User: How can a small protein grip a mostly helical surface where oily side chains lie among charged ones that water already solvates well? The target is a bacterial stress-response A/B barrel domain-containing protein, and the design is a 94-residue minibinder.

Target: MDKPLLRHVVLLKFKDESSPEDIQKVEEAFIALKDKISLIKDFEWGTNNSPEGLNKGLTHCFFVTFESEKDRDDYLPHPAHKEFVDLLLPHLDDVTVVDYWAK

Starting binder: GIYRYKEKNLEIEYDEKKKSLYIVIRKDGYLLLWLFANLEGSLISSPDPSDIEPLKNFVSDFKKNIEKIKEILKKYAEKLGVDLDEDFEIEEEQ

A model of the two together, with the target as the first chain:
Amino acid sequence: MDKPLLRHVVLLKFKDESSPEDIQKVEEAFIALKDKISLIKDFEWGTNNSPEGLNKGLTHCFFVTFESEKDRDDYLPHPAHKEFVDLLLPHLDDVTVVDYWAK
Amino acid sequence: GIYRYKEKNLEIEYDEKKKSLYIVIRKDGYLLLWLFANLEGSLISSPDPSDIEPLKNFVSDFKKNIEKIKEILKKYAEKLGVDLDEDFEIEEEQ
């Protein structure tokens, strides 16, 4: 029996003035959410290496998978996610998010 | 202090020390609004963010603007068909 998969894809750009060390702390904090929030079914990330000039300056992709909209909707207000957002905001320049049911 | 209100469809938390504002609105158990704002920036997840965007400006002056914040939330909720308590109170936790 196939379970539906809800993808929560986060593309980020960090501020030009943010240090590599600060960016690494944000990366590690995002990665750590999988161990802190059992609602996350799967997690993958990487830096954007697209050559086409269509990346809109977004340097990072964090690809979070949930089994339901309810799980995503409970993840966002989760205390660990709130702590992560508090760490993220000083360094965040731009973000775009795509949520979809895997087909 | 920390100012907090929580009911079925509405959660508000303001941390006066951090100057952080957190708001959630749900409809039928599903998330409709998620807002986190502080002095460094904000993230807003909303089907119509233009109506809710002004809330991010209250992180410095939350207490002075509680009634305005409530008015914005009530109008937003009414527009989207979300039932909120008419006279909810945001209280400081001890």

Expert: It has to cover nonpolar surface while leaving polar groups either wet or paired. Here the binder lays its beta strands against the target's helices. All structures and binding effects that follow are predictions and may be mistaken.

User: The first round mutates the binder with Leu31Arg. Leu31 packs against target Asp73 and Leu76, and its backbone hydrogen-bonds to Asp73. What happens?

Expert: The modelled interaction gets much weaker, so the start remains the incumbent. No reliable binding arrangement emerges. A long, charged side chain probably fits poorly against target Leu76.

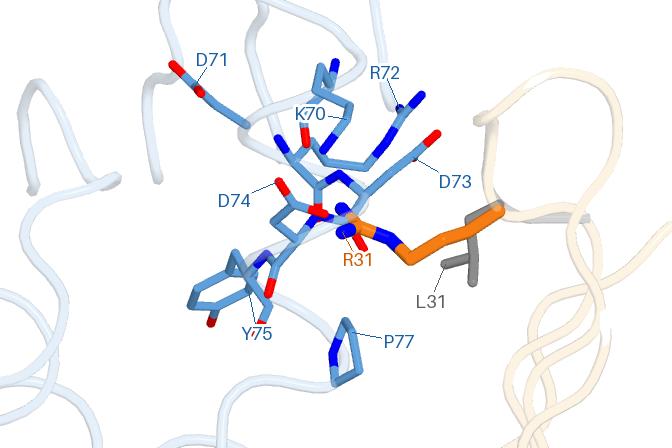
Leu31Arg is overlaid on the earlier pose near target Asp73 and Asp74, with the old side chain gray, the new one orange and target residues blue. Here and below, any dashes link polar atoms that lie close in one sampled model; the discussion ignores those that don't recur across predictions.

User: Binder Glu13 forms a salt bridge with target Lys82. What about Glu13Arg?

Expert: It is predicted to destabilize the complex greatly and is dropped. This variant cannot be placed with confidence either. Putting a bulky positive group beside the target's lysine is a plausible cause.

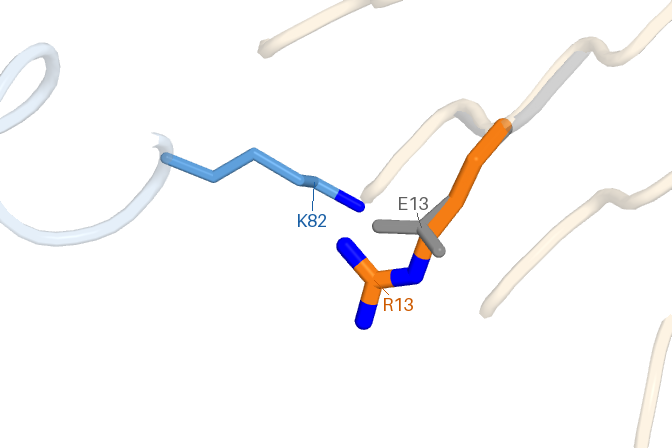
Glu13Arg is overlaid on the earlier pose beside target Lys82.

User: Binder Phe36 rests on target Val85, Asp86 and Leu89. How does Phe36Gln fare?

Expert: The modelled interaction gets stronger, making this the incumbent. Gln36 packs against target Lys82 and Val85 and hydrogen-bonds to Asp86 and the Lys82 backbone. Binder Asn38 loses its bond to Asp86, and binder Glu40 its contact with Leu89. An amide seems to suit this partly polar spot better than a ring does.

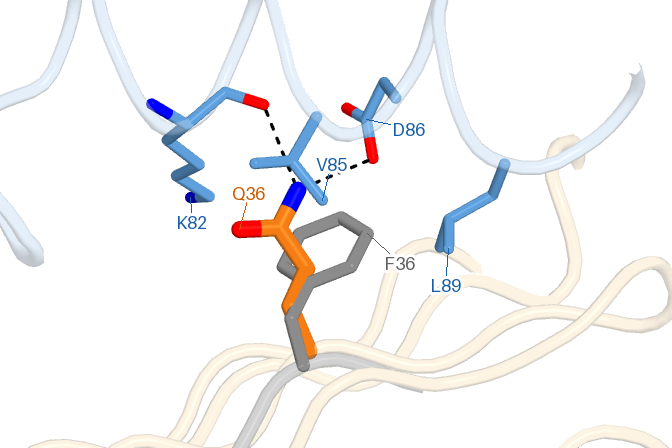
Phe36Gln is shown with target Lys82, Val85, Asp86 and Leu89.

User: With Gln36 in place, what does Leu43Tyr do? Binder Leu43 sits against target Val85, Leu89 and Leu92.

Expert: It weakens the modelled interaction and is not kept. Tyr43 contacts target Val95 instead, binder Arg26 loses its salt bridge to target Asp74, and binder Arg4 approaches the like charge of target Lys82. The ring may be too large for the leucine's seat, shifting the binder.

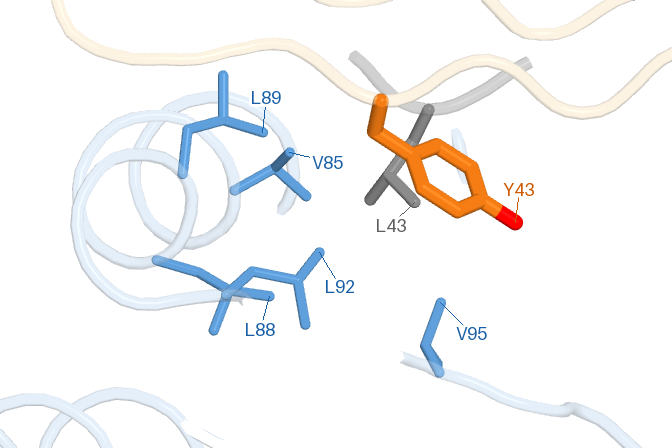
Leu43Tyr is shown with target Val85, Leu89, Leu92 and Val95.

User: And Glu13Leu, replacing the binder's salt-bridge partner for target Lys82?

Expert: Predicted stability is about the same, and the incumbent stays. Leu13 only grazes the lysine, which suggests that the bridge adds little overall. Exposed ion pairs often barely repay the cost of shedding water.

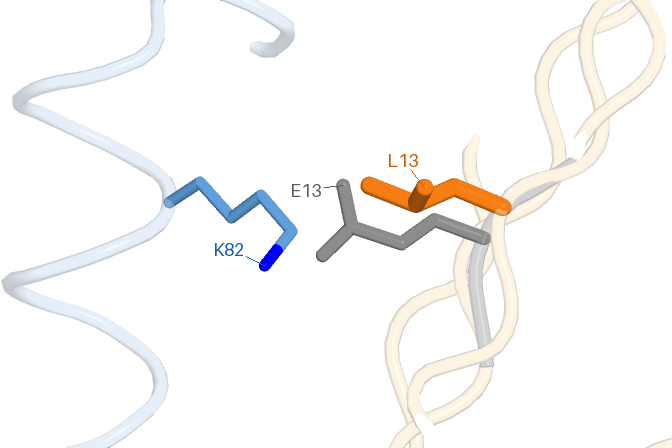
Glu13Leu appears beside target Lys82.

User: In the incumbent, binder Tyr22 hydrogen-bonds to the backbone of target Pro77 and leans on Lys82. What comes of Tyr22Phe?

Expert: The mutation is predicted to stabilize the complex and joins Gln36 in the incumbent. Phe22 lies against both Pro77 and Lys82. Nonpolar contact with the proline is apparently worth more than the hydroxyl's hydrogen bond.

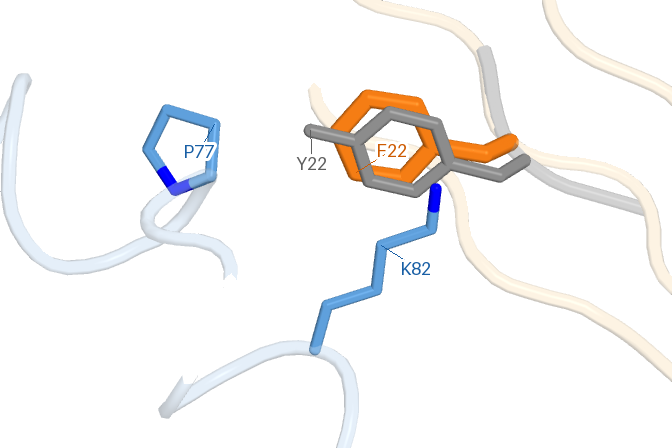
Tyr22Phe is shown with target Pro77 and Lys82.

User: What about Leu31His, where the binder's leucine meets target Asp73 and Leu76?

Expert: The modelled interaction becomes far weaker, so leucine stays. His31 touches the same residues but lacks the backbone hydrogen bond. The binder's Arg26 bridge also goes, as do contacts from binder Trp34 to target Leu76 and binder Leu43 to target Leu89. A flat, polar ring probably seats differently, disturbing the wider interface.

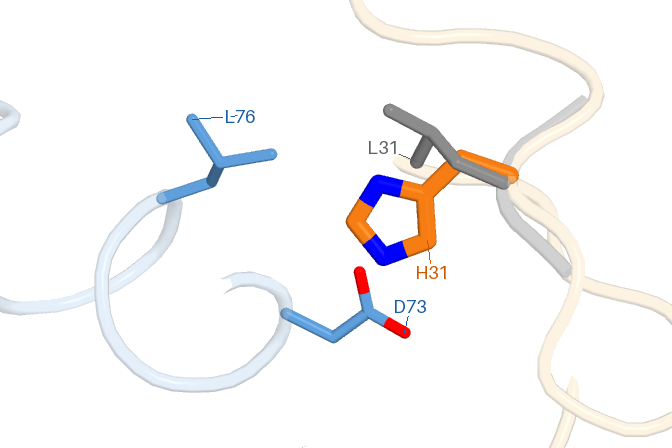
Leu31His is shown at target Asp73 and Leu76, with the old binder overlaid on the new pose.

User: How does Leu43Ser do, given that binder Leu43 covers target Val85, Leu89 and Leu92?

Expert: A large destabilization is predicted, and the mutation is discarded. Ser43 scarcely reaches Leu89. Serine is likely too short and polar to cover this hydrophobic patch.

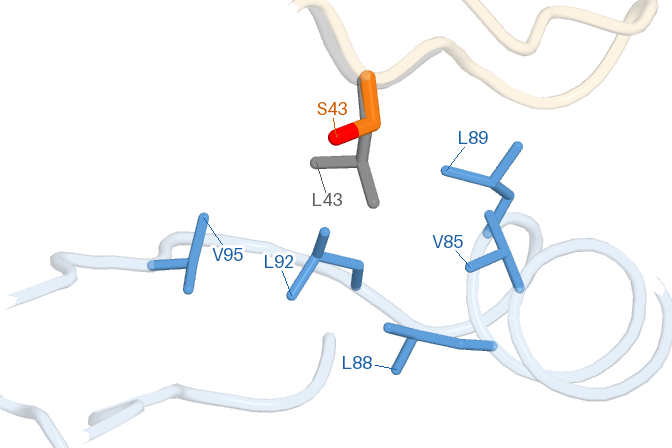
Leu43Ser is shown with target Val85, Leu88, Leu89 and Leu92.

User: What if Glu13Tyr replaces the binder glutamate paired with target Lys82?

Expert: That makes the modelled interaction much weaker, and Glu13 remains. Tyr13 lies against the lysine, and binder Arg4 comes close to the same positive charge. New hydrogen bonds run from binder Ser20 to target Asp86 and from binder Arg26 to the target Asp73 backbone. Since leucine is tolerated here, bulk and charge repulsion are likelier causes than the missing bridge.

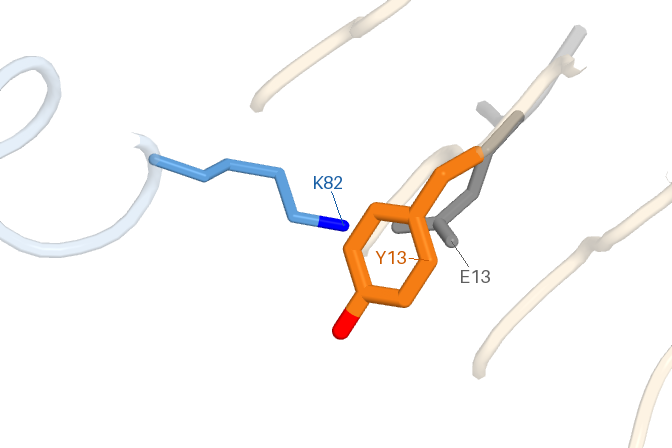
Glu13Tyr appears beside target Lys82.

User: This round is Leu31Phe, at the binder's contact with target Asp73 and Leu76. What is the result?

Expert: It is predicted to destabilize the complex and is set aside. Phe31 keeps both neighbours, but its backbone hydrogen bond is gone, along with the binder's Arg26 bridge and Leu43's contact with target Leu89. Hydrophobicity alone seems insufficient, and leucine's branched shape probably matters.

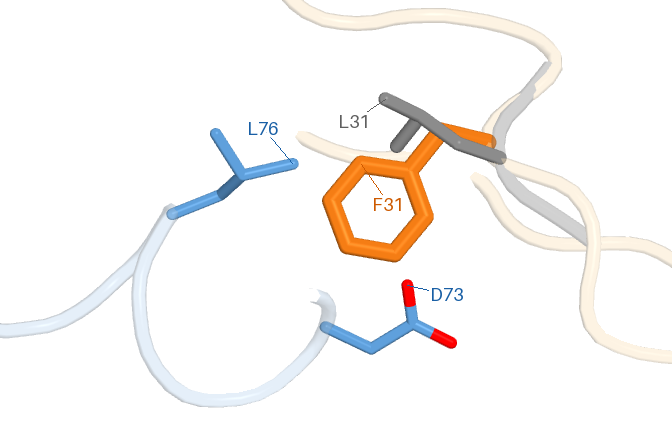
Leu31Phe is shown at target Asp73 and Leu76, with the old binder overlaid on the new pose.

User: Binder Tyr30 only brushes target Glu69 and Asp73. What does Tyr30Lys do?

Expert: It strengthens the modelled interaction, so the incumbent now carries Lys30 with Phe22 and Gln36. Lys30 forms a salt bridge with target Glu69, and binder Arg26 gains a hydrogen bond to the target Asp73 backbone. A flexible positive side chain likely complements this acidic stretch better than a loosely engaged ring.

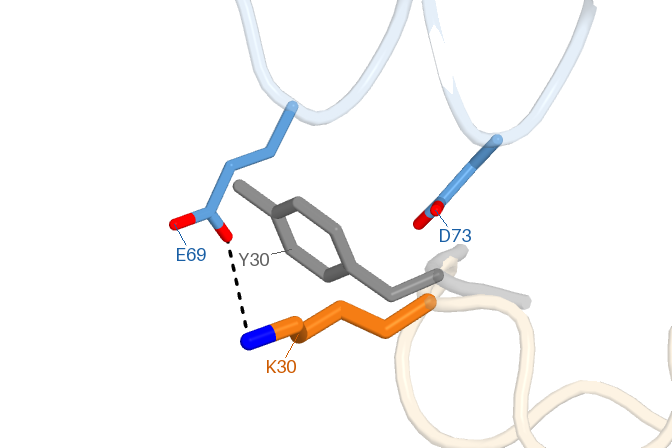
Tyr30Lys is shown with target Glu69 and Asp73.

User: And Phe22Arg, replacing the binder ring that lies on target Pro77 and Lys82?

Expert: The complex is predicted to be less stable, so Phe22 is retained. Arg22 touches Lys82 but leaves Pro77, while contacts appear elsewhere, including binder Asn38 against target Leu89. Uncovering the proline and bringing positive charges together probably outweigh those gains.

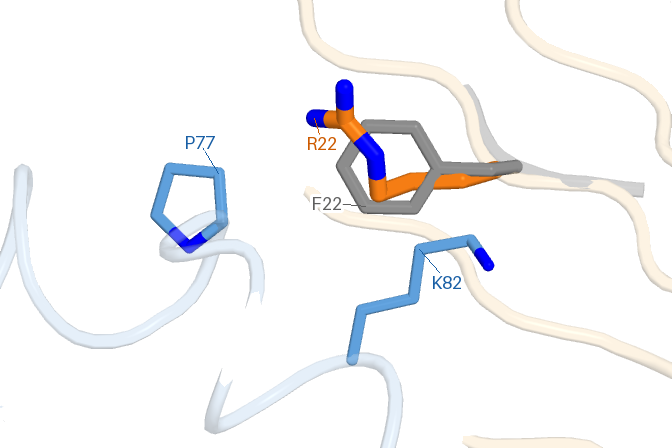
Phe22Arg is shown with target Pro77 and Lys82.

User: Binder Ser42 hardly contacts target Leu89. How does Ser42Tyr fare?

Expert: The modelled interaction is essentially unchanged, and the incumbent stands. Tyr42 is just as marginal a neighbour of Leu89, so its added surface seems to go unused.

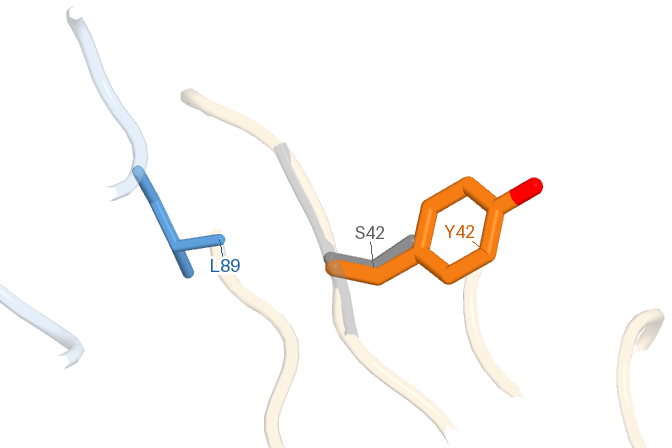
Ser42Tyr appears near target Leu89.

User: Binder Val24 just skims target Pro77. What follows from Val24Glu?

Expert: The modelled interaction gets weaker, and valine stays. Glu24 packs against the proline, binder Glu11 gains a salt bridge to target Lys82, and binder Ser20 and Asn38 engage target Asp86 and Leu89, respectively. These gains do not explain the result, though partly burying an unpaired carboxylate could be costly.

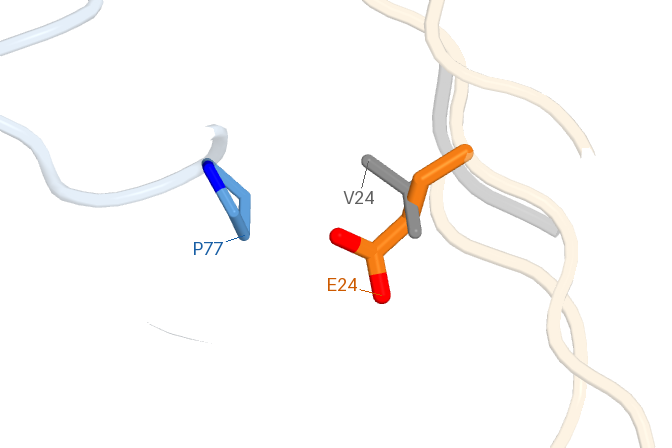
Val24Glu appears beside target Pro77.

User: What about Ser42Glu, at the binder's glancing contact with target Leu89?

Expert: Predicted stability holds about level, and the mutation is not carried forward. Glu42 still hardly reaches Leu89, although binder Trp34 gains contact with target Pro77. This position probably lies too far out to matter much.

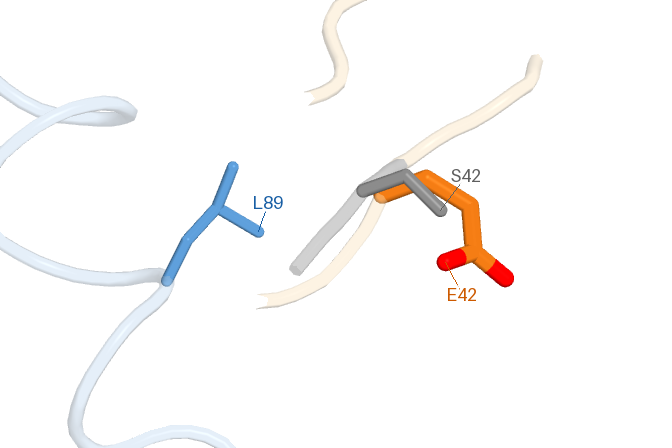
Ser42Glu appears near target Leu89.

User: In the incumbent, binder Ser20 has only faint contact with target Asp86. What does Ser20Lys change?

Expert: The modelled interaction is about as strong as before, leaving the incumbent in place. Lys20 packs against Asp86 and forms a salt bridge with it. The costs of desolvating and ordering the lysine may cancel the attraction.

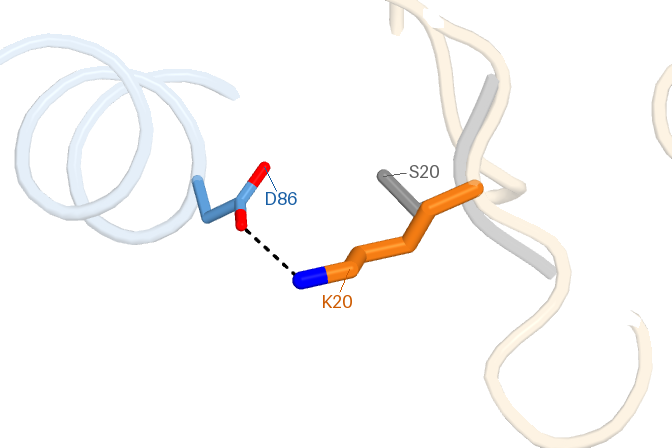
Ser20Lys appears beside target Asp86.

User: Which design ranks highest overall?

Expert: The Tyr22Phe/Tyr30Lys/Phe36Gln variant does. Its modelled interaction is much stronger than the starting binder's, and its interface is predicted with confidence.

Final binder: GIYRYKEKNLEIEYDEKKKSLFIVIRKDGKLLLWLQANLEGSLISSPDPSDIEPLKNFVSDFKKNIEKIKEILKKYAEKLGVDLDEDFEIEEEQ

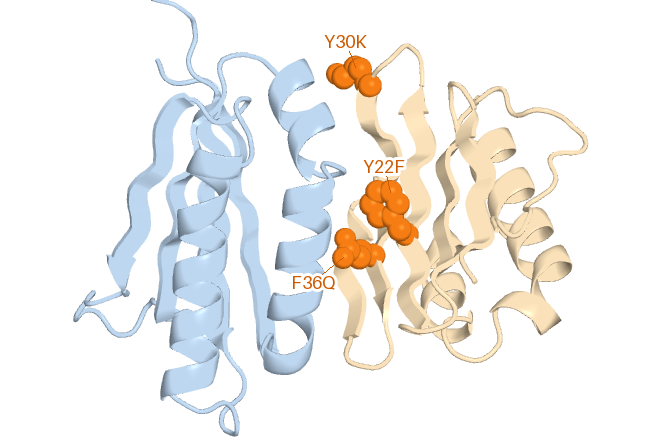
The whole final complex is shown with the target pale blue, the binder pale orange and the side chains that differ from the start as orange spheres.

User: What does this target want from a binder?

Expert: The predictions favor closely fitting nonpolar side chains: leucine at binder position 31 against target Leu76, leucine at 43 against target Val85, Leu89 and Leu92, and phenylalanine at 22 over target Pro77 and Lys82. Binder Trp34 also spans target Leu76, His81 and Val85, though no mutation tests it.

Among polar contacts, they favor glutamine at binder position 36, bonding to target Asp86 and the Lys82 backbone, and lysine at 30, facing target Glu69. Binder Arg26, also untested, pairs with target Asp74, a bridge that several lower-ranked variants lose.

They disfavor rings or arginine at binder position 31, serine or tyrosine at 43, arginine or tyrosine at 13, arginine at 22 and glutamate at 24. Positions 20 and 42 tolerate the mutations tried, and 13 accepts leucine. An extra salt bridge or hydrogen bond does not guarantee stronger predicted binding, so each is best judged alongside the packing of the whole interface.